Side-chain substitutions in a minibinder against a Deinococcus VapC toxin

The target is a VapC family toxin from a type II toxin-antitoxin system of Deinococcus.

Target sequence: MIIALDTNILVDLWAATPQGQLNSSALSRLAASGHGFVVCGVVYAELHAVPTITKVALDQALLQMLISVDSSSTLKMWEETGRVHALICQRRRSAGAVSNRRPLADHLIGAHALCRTDALLTHNARDFSDFTTLNIICI

Starting binder sequence: MIEKLEEYLKMVAEKKGIPVGRRLGFQFIFAKAAGASYEEMVEITAQIVEDYGEDPEDFLKWLEEN

All structures and binding changes described here are computed predictions, not measurements.

The first trial changes a binder loop. Once R22E is introduced, the predicted interaction with the target weakens. R22 lies against target A31 and L66 and hydrogen-bonds to the backbone of target M65, whereas the glutamate variant cannot be placed reliably. Glutamate is shorter and cannot donate a hydrogen bond to a backbone carbonyl, which may account for the loss. The starting design remains the current lead.

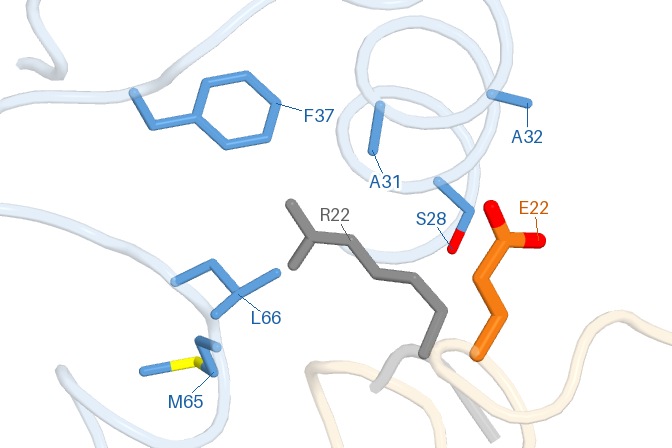
R22E near target A31, M65 and L66, with the old side chain in gray, the new one in orange and target residues in blue. Dashes in these pictures mark polar contacts in a single prediction; a bond that most other predictions lack is treated as absent in the text.

The second trial alters another loop. The predicted affinity conferred by A36K exceeds that of the current lead. Alanine only grazes target W14, but lysine reaches target A15, packing against it and hydrogen-bonding to its backbone. Other contacts shift too: binder F26 gains target I67, binder Q27 trades target A15 and G20 for L13 and A16, and binder A34 loses a backbone hydrogen bond to target T52. The benefit may come from both the long donor side chain and this resettling. A36K is carried forward.

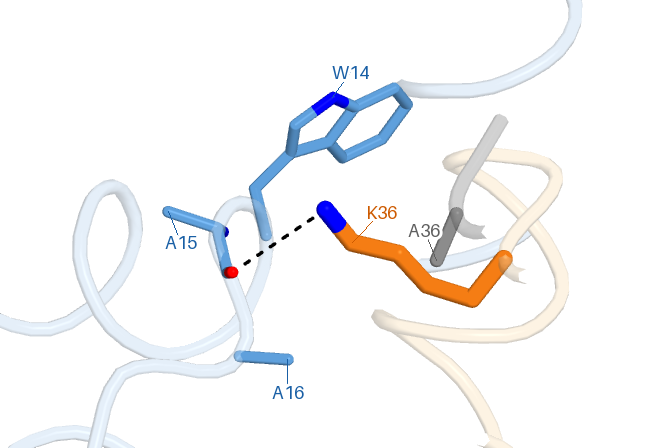
A36K beside target W14, A15 and A16.

The third trial, I29M in the binder's second helix, gives much looser predicted binding. Isoleucine rests on target A61, Q64 and M65, and methionine keeps the latter two but loses A61. Both are hydrophobic, so shape is the likely issue: a side chain branched near the backbone seems to fit this helical surface better than a long, flexible one. The current lead stands.

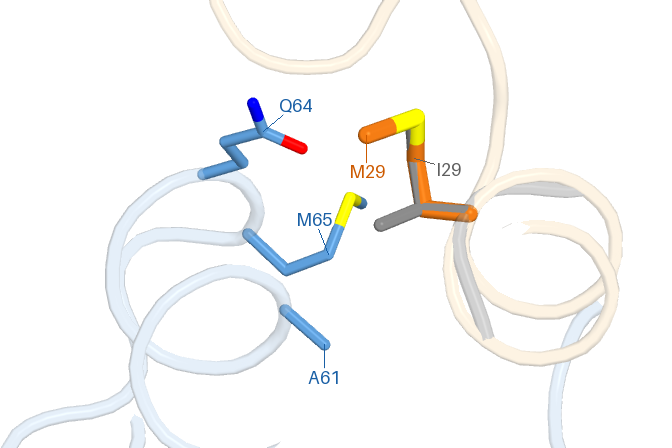
I29M with target A61, Q64 and M65.

In the fourth trial, the Q27E variant is predicted to leave the binder far less able to bind. Q27, in the second helix, hydrogen-bonds to the backbone of target L13 and Q21 and lies against both and A16, while its own backbone bonds to target S24. The variant has no dependable bound structure and is dropped. Glutamate has nearly the same shape, so the probable cause is the exchange of an amide donor for a negative charge facing backbone carbonyls.

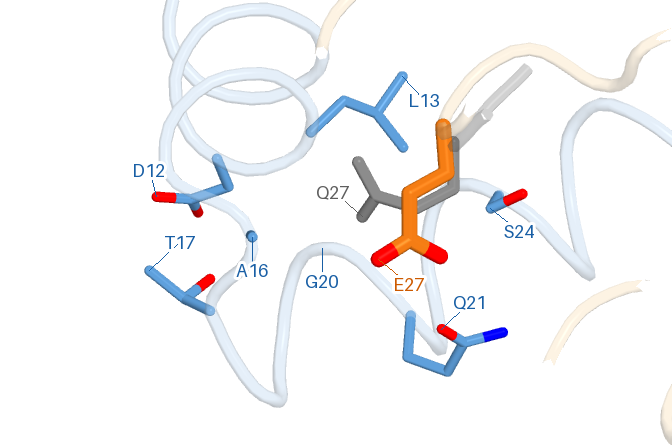
Q27E among target L13, A16, Q21 and S24.

With L24Y and A31I together in the fifth trial, the binder is expected to bind much less tightly. Binder L24, in a loop, only brushes target Q64, and binder A31, in the second helix, only brushes target L13 and A16. No convincing complex emerges, and neither substitution is kept. Light contact need not mean spare room, and either larger side chain could crowd the interface, but their effects cannot be separated.

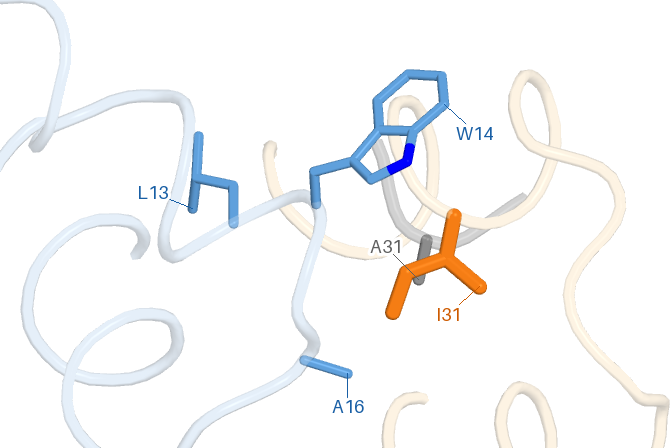
A31I, one of the paired substitutions, near target L13, W14 and A16.

Once F30Y is introduced in the sixth trial, the predicted interaction weakens sharply. From the second helix, F30 sits in a hydrophobic pocket formed by target L10, L13, W14, A61, L62, M65 and I67. Tyrosine adds only a hydroxyl, yet the binder's placement becomes uncertain. The pocket probably offers neither space nor a hydrogen-bonding partner for that group, and phenylalanine stays.

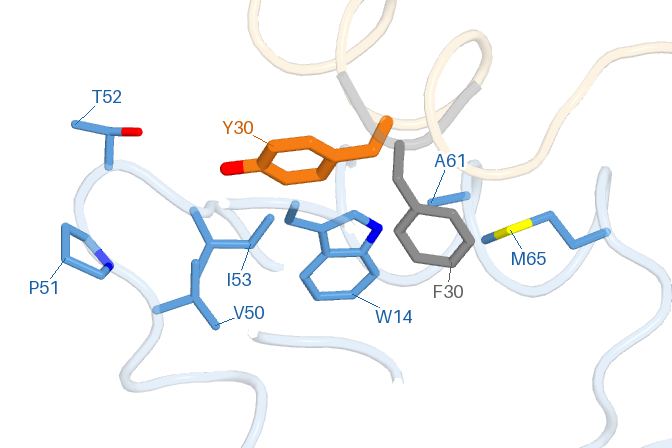
F30Y with target W14, A61, M65 and the stretch from V50 to I53.

In the seventh trial, the predicted affinity conferred by A34I falls far below that of the current lead. A34 lies one helical turn beyond binder F30, against target W14. The isoleucine variant yields no trustworthy arrangement and is discarded. A methyl group lets the helix approach the tryptophan closely, and a branched side chain may hold the two apart.

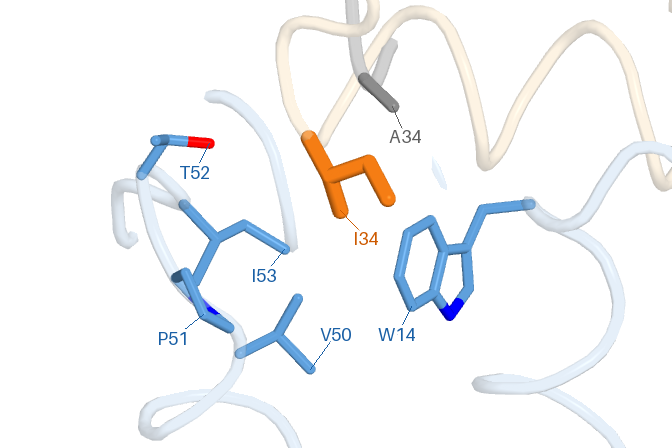
A34I beside target W14 and the stretch from V50 to I53.

The eighth trial, F26Q, also in the second helix, loosens predicted binding greatly. F26 covers a largely nonpolar patch made of target L13, S24, L27, S28, F37, M65 and I67. With glutamine, the model finds no secure binding position. Burying a polar amide there would cost its hydrogen bonds to water with little in return, which plausibly explains the result. F26 is retained.

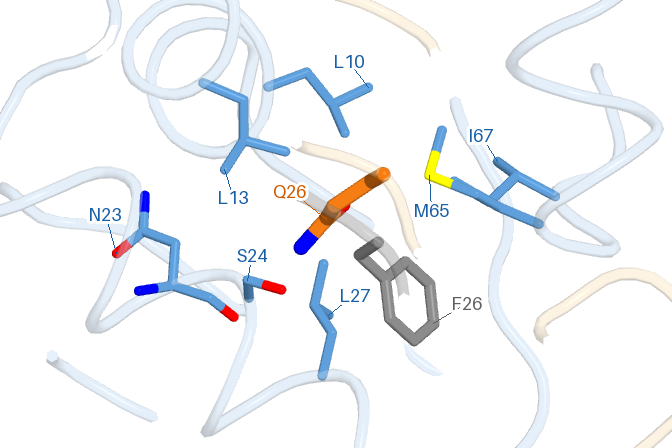
F26Q among target L13, S24, L27, M65 and I67.

In the ninth trial, the F30D variant is predicted to be far less able to bind the target. Aspartate removes the ring that contacts target L10, L13, W14 and their neighbours, and the complex is no longer well defined. It would presumably both underfill the pocket and bury an unpaired charge. The current lead is unchanged.

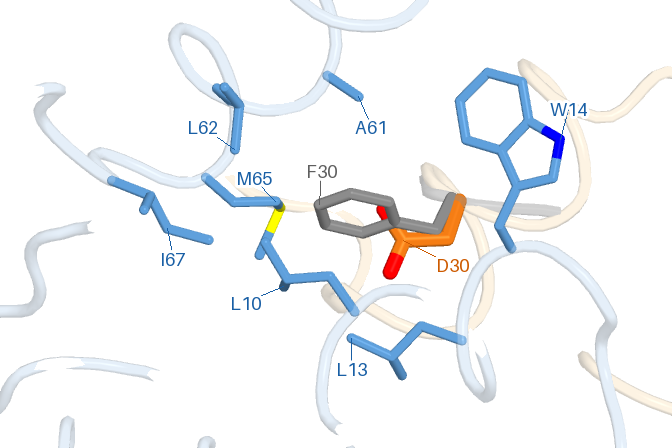
F30D, laid onto the earlier design's pose, amid target L10, L13, W14, L62 and M65.

With R22K and A34S in the tenth trial, the binder is expected to bind much less tightly. Lysine preserves the charge of binder R22 but makes only glancing contact with target A31, losing target L66 and the hydrogen bond to the M65 backbone. Serine stays against target W14 and adds a hydrogen bond to its backbone. The lost arginine contacts are a plausible cause, although serine may contribute, and an added hydrogen bond evidently does not guarantee a gain. Both substitutions are set aside.

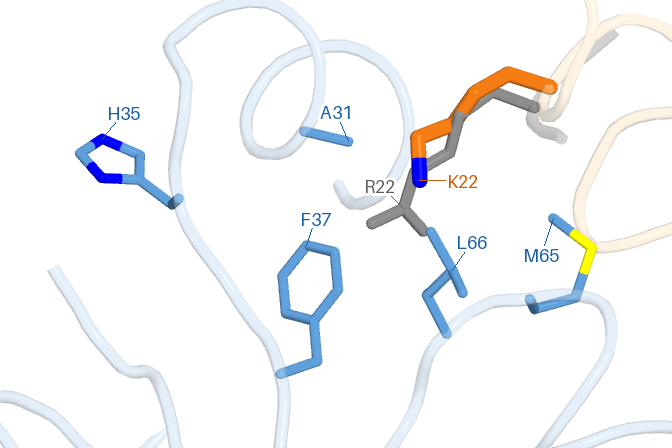
R22K, one of the paired substitutions, near target A31, M65 and L66.

Once E14K and Q27R are introduced in the eleventh trial, the predicted interaction weakens markedly. Binder E14, in the first helix, has no persistent target contact, whereas binder Q27 is hydrogen-bonded to the backbone of target L13 and Q21. The variant cannot be positioned with confidence and is not kept. Arginine can donate hydrogen bonds but may be too long for this site, though an indirect effect of E14K cannot be excluded.

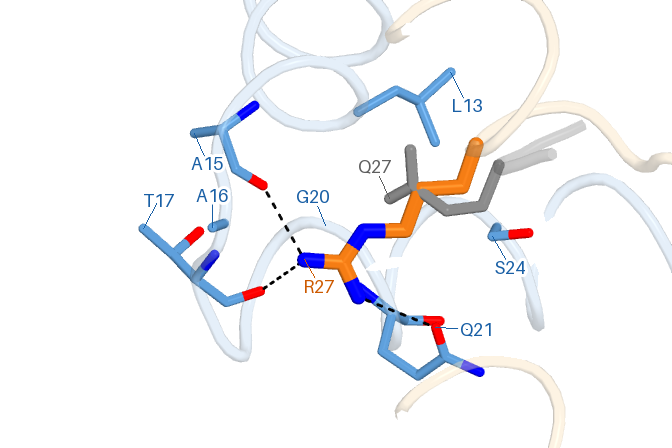
Q27R, one of the paired substitutions, among target L13, A16, Q21 and S24.

In the twelfth trial, the predicted affinity conferred by F30L trails that of the current lead by a wide margin. Leucine keeps the position nonpolar, but no reliable complex replaces the one in which phenylalanine contacts the pocket around target L13, W14 and M65. Read alongside F30Y and F30D, this suggests that the pocket needs the size and flat shape of a phenyl ring as well as its hydrophobicity. The substitution is dropped.

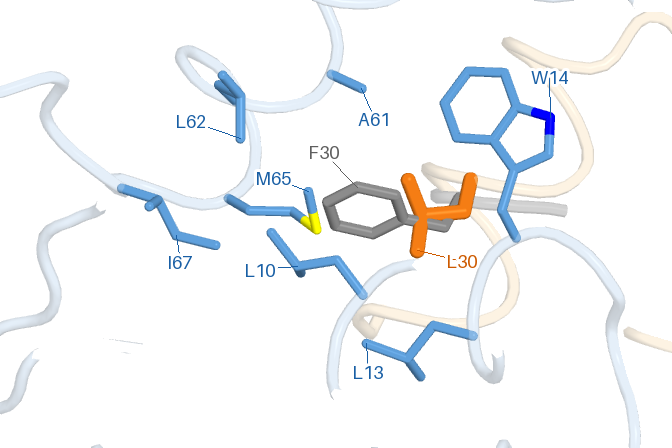
F30L in the pocket lined by target L10, L13, W14, A61, L62, M65 and I67.

The thirteenth trial, K36N, makes predicted binding much looser. The loop residue gives up its packing and hydrogen bond at target A15 and bonds instead to the backbone of target W14, while binder I44 gains contact with target A16. Neither alanine nor asparagine engages A15 as lysine does, so reach, and perhaps positive charge, seems to matter more than simply having a hydrogen bond. Lysine stays.

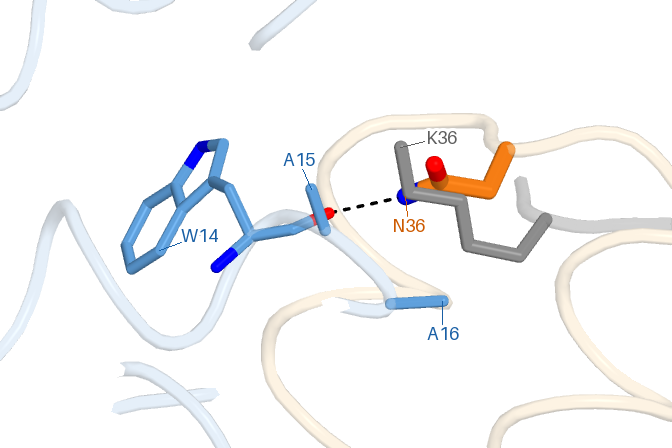
K36N beside target W14, A15 and A16.

In the fourteenth trial, the variant carrying G21P and I29V is predicted to be better able to bind the target. Binder G21 only skims target Q64, whereas proline settles against target L66 and may stiffen its loop. Valine preserves the contacts of isoleucine with target A61, Q64 and M65, consistent with the value of branching suggested by I29M. Neither substitution can be credited alone, and both enter the current lead.

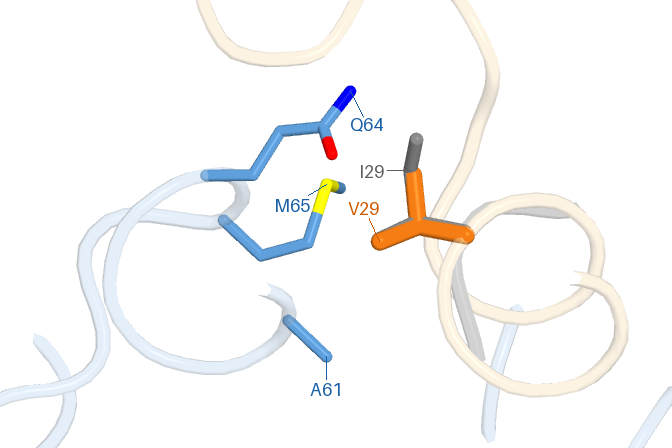
I29V, one of the paired substitutions, with target A61, Q64 and M65.

The fifteenth trial applies F30L to this updated design. With leucine, the binder is again expected to bind far less tightly. Phenylalanine occupies the same pocket around target L13, W14 and M65, and its replacement again leaves the binding mode unresolved. The presence of binder P21 and V29 apparently does not relax the need for the ring, and F30 remains.

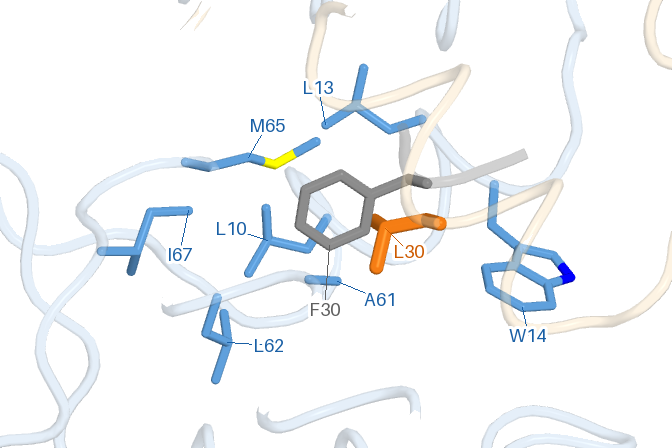
F30L in the updated design, surrounded by target L10, L13, W14, A61, L62, M65 and I67.

Once E40K is introduced into the third helix in the sixteenth trial, the predicted interaction strengthens. Glutamate has no lasting contact with the target, and lysine only just reaches target A16. So faint a contact does not explain the gain, which might reflect a longer-range effect of reversing the charge. E40K joins the current lead.

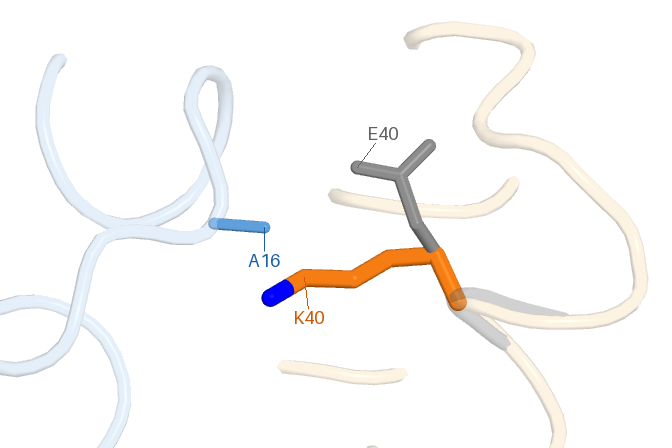
E40K near target A16.

In the seventeenth trial, the predicted affinity conferred by M11K and F26P roughly equals that of the current lead. Binder position 11, in the first helix, makes no sustained target contact with either residue. Proline at binder position 26 keeps target L13, S24, L27 and M65 but loses S28, F37 and I67. The contacts do not explain why this costs so little. Unlike glutamine, proline keeps the patch covered by a nonpolar group, which may suffice, though M11K could be compensating. The pair is not adopted.

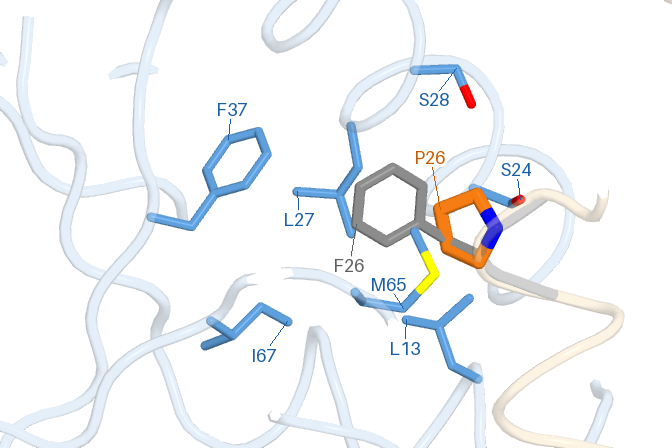
F26P, one of the paired substitutions, with target L13, S24, L27, S28, F37, M65 and I67.

The best design overall carries G21P, I29V, A36K and E40K. It is predicted to bind far better than the starting design, and its interface is modelled with confidence.

Final binder sequence: MIEKLEEYLKMVAEKKGIPVPRRLGFQFVFAKAAGKSYEKMVEITAQIVEDYGEDPEDFLKWLEEN

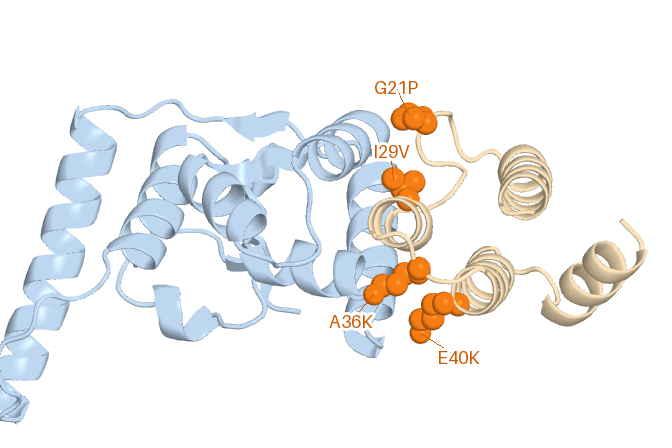
The final complex, with the target in pale blue, the binder in pale orange and the side chains that differ from the start as orange spheres.

The predictions favor a binder whose second helix fits the hydrophobic surface around target L13, W14 and M65. On the binder, position 30 needs phenylalanine, and position 26 a nonpolar side chain, though not necessarily an aromatic one. Position 29 suits valine or isoleucine against target A61, and position 34 suits a small alanine against target W14. Around this core, the favored binder residues are glutamine at 27 and lysine at 36, both bonding to the target backbone, arginine at 22 beside target A31 and M65, and lysine at 40. Proline at 21, against target L66, is supported only in combination with V29. The predictions argue against polar groups at binder positions 26 and 30, leucine at 30, negative charge at 22 and 27, methionine at 29, bulk at 34 and a short side chain at 36.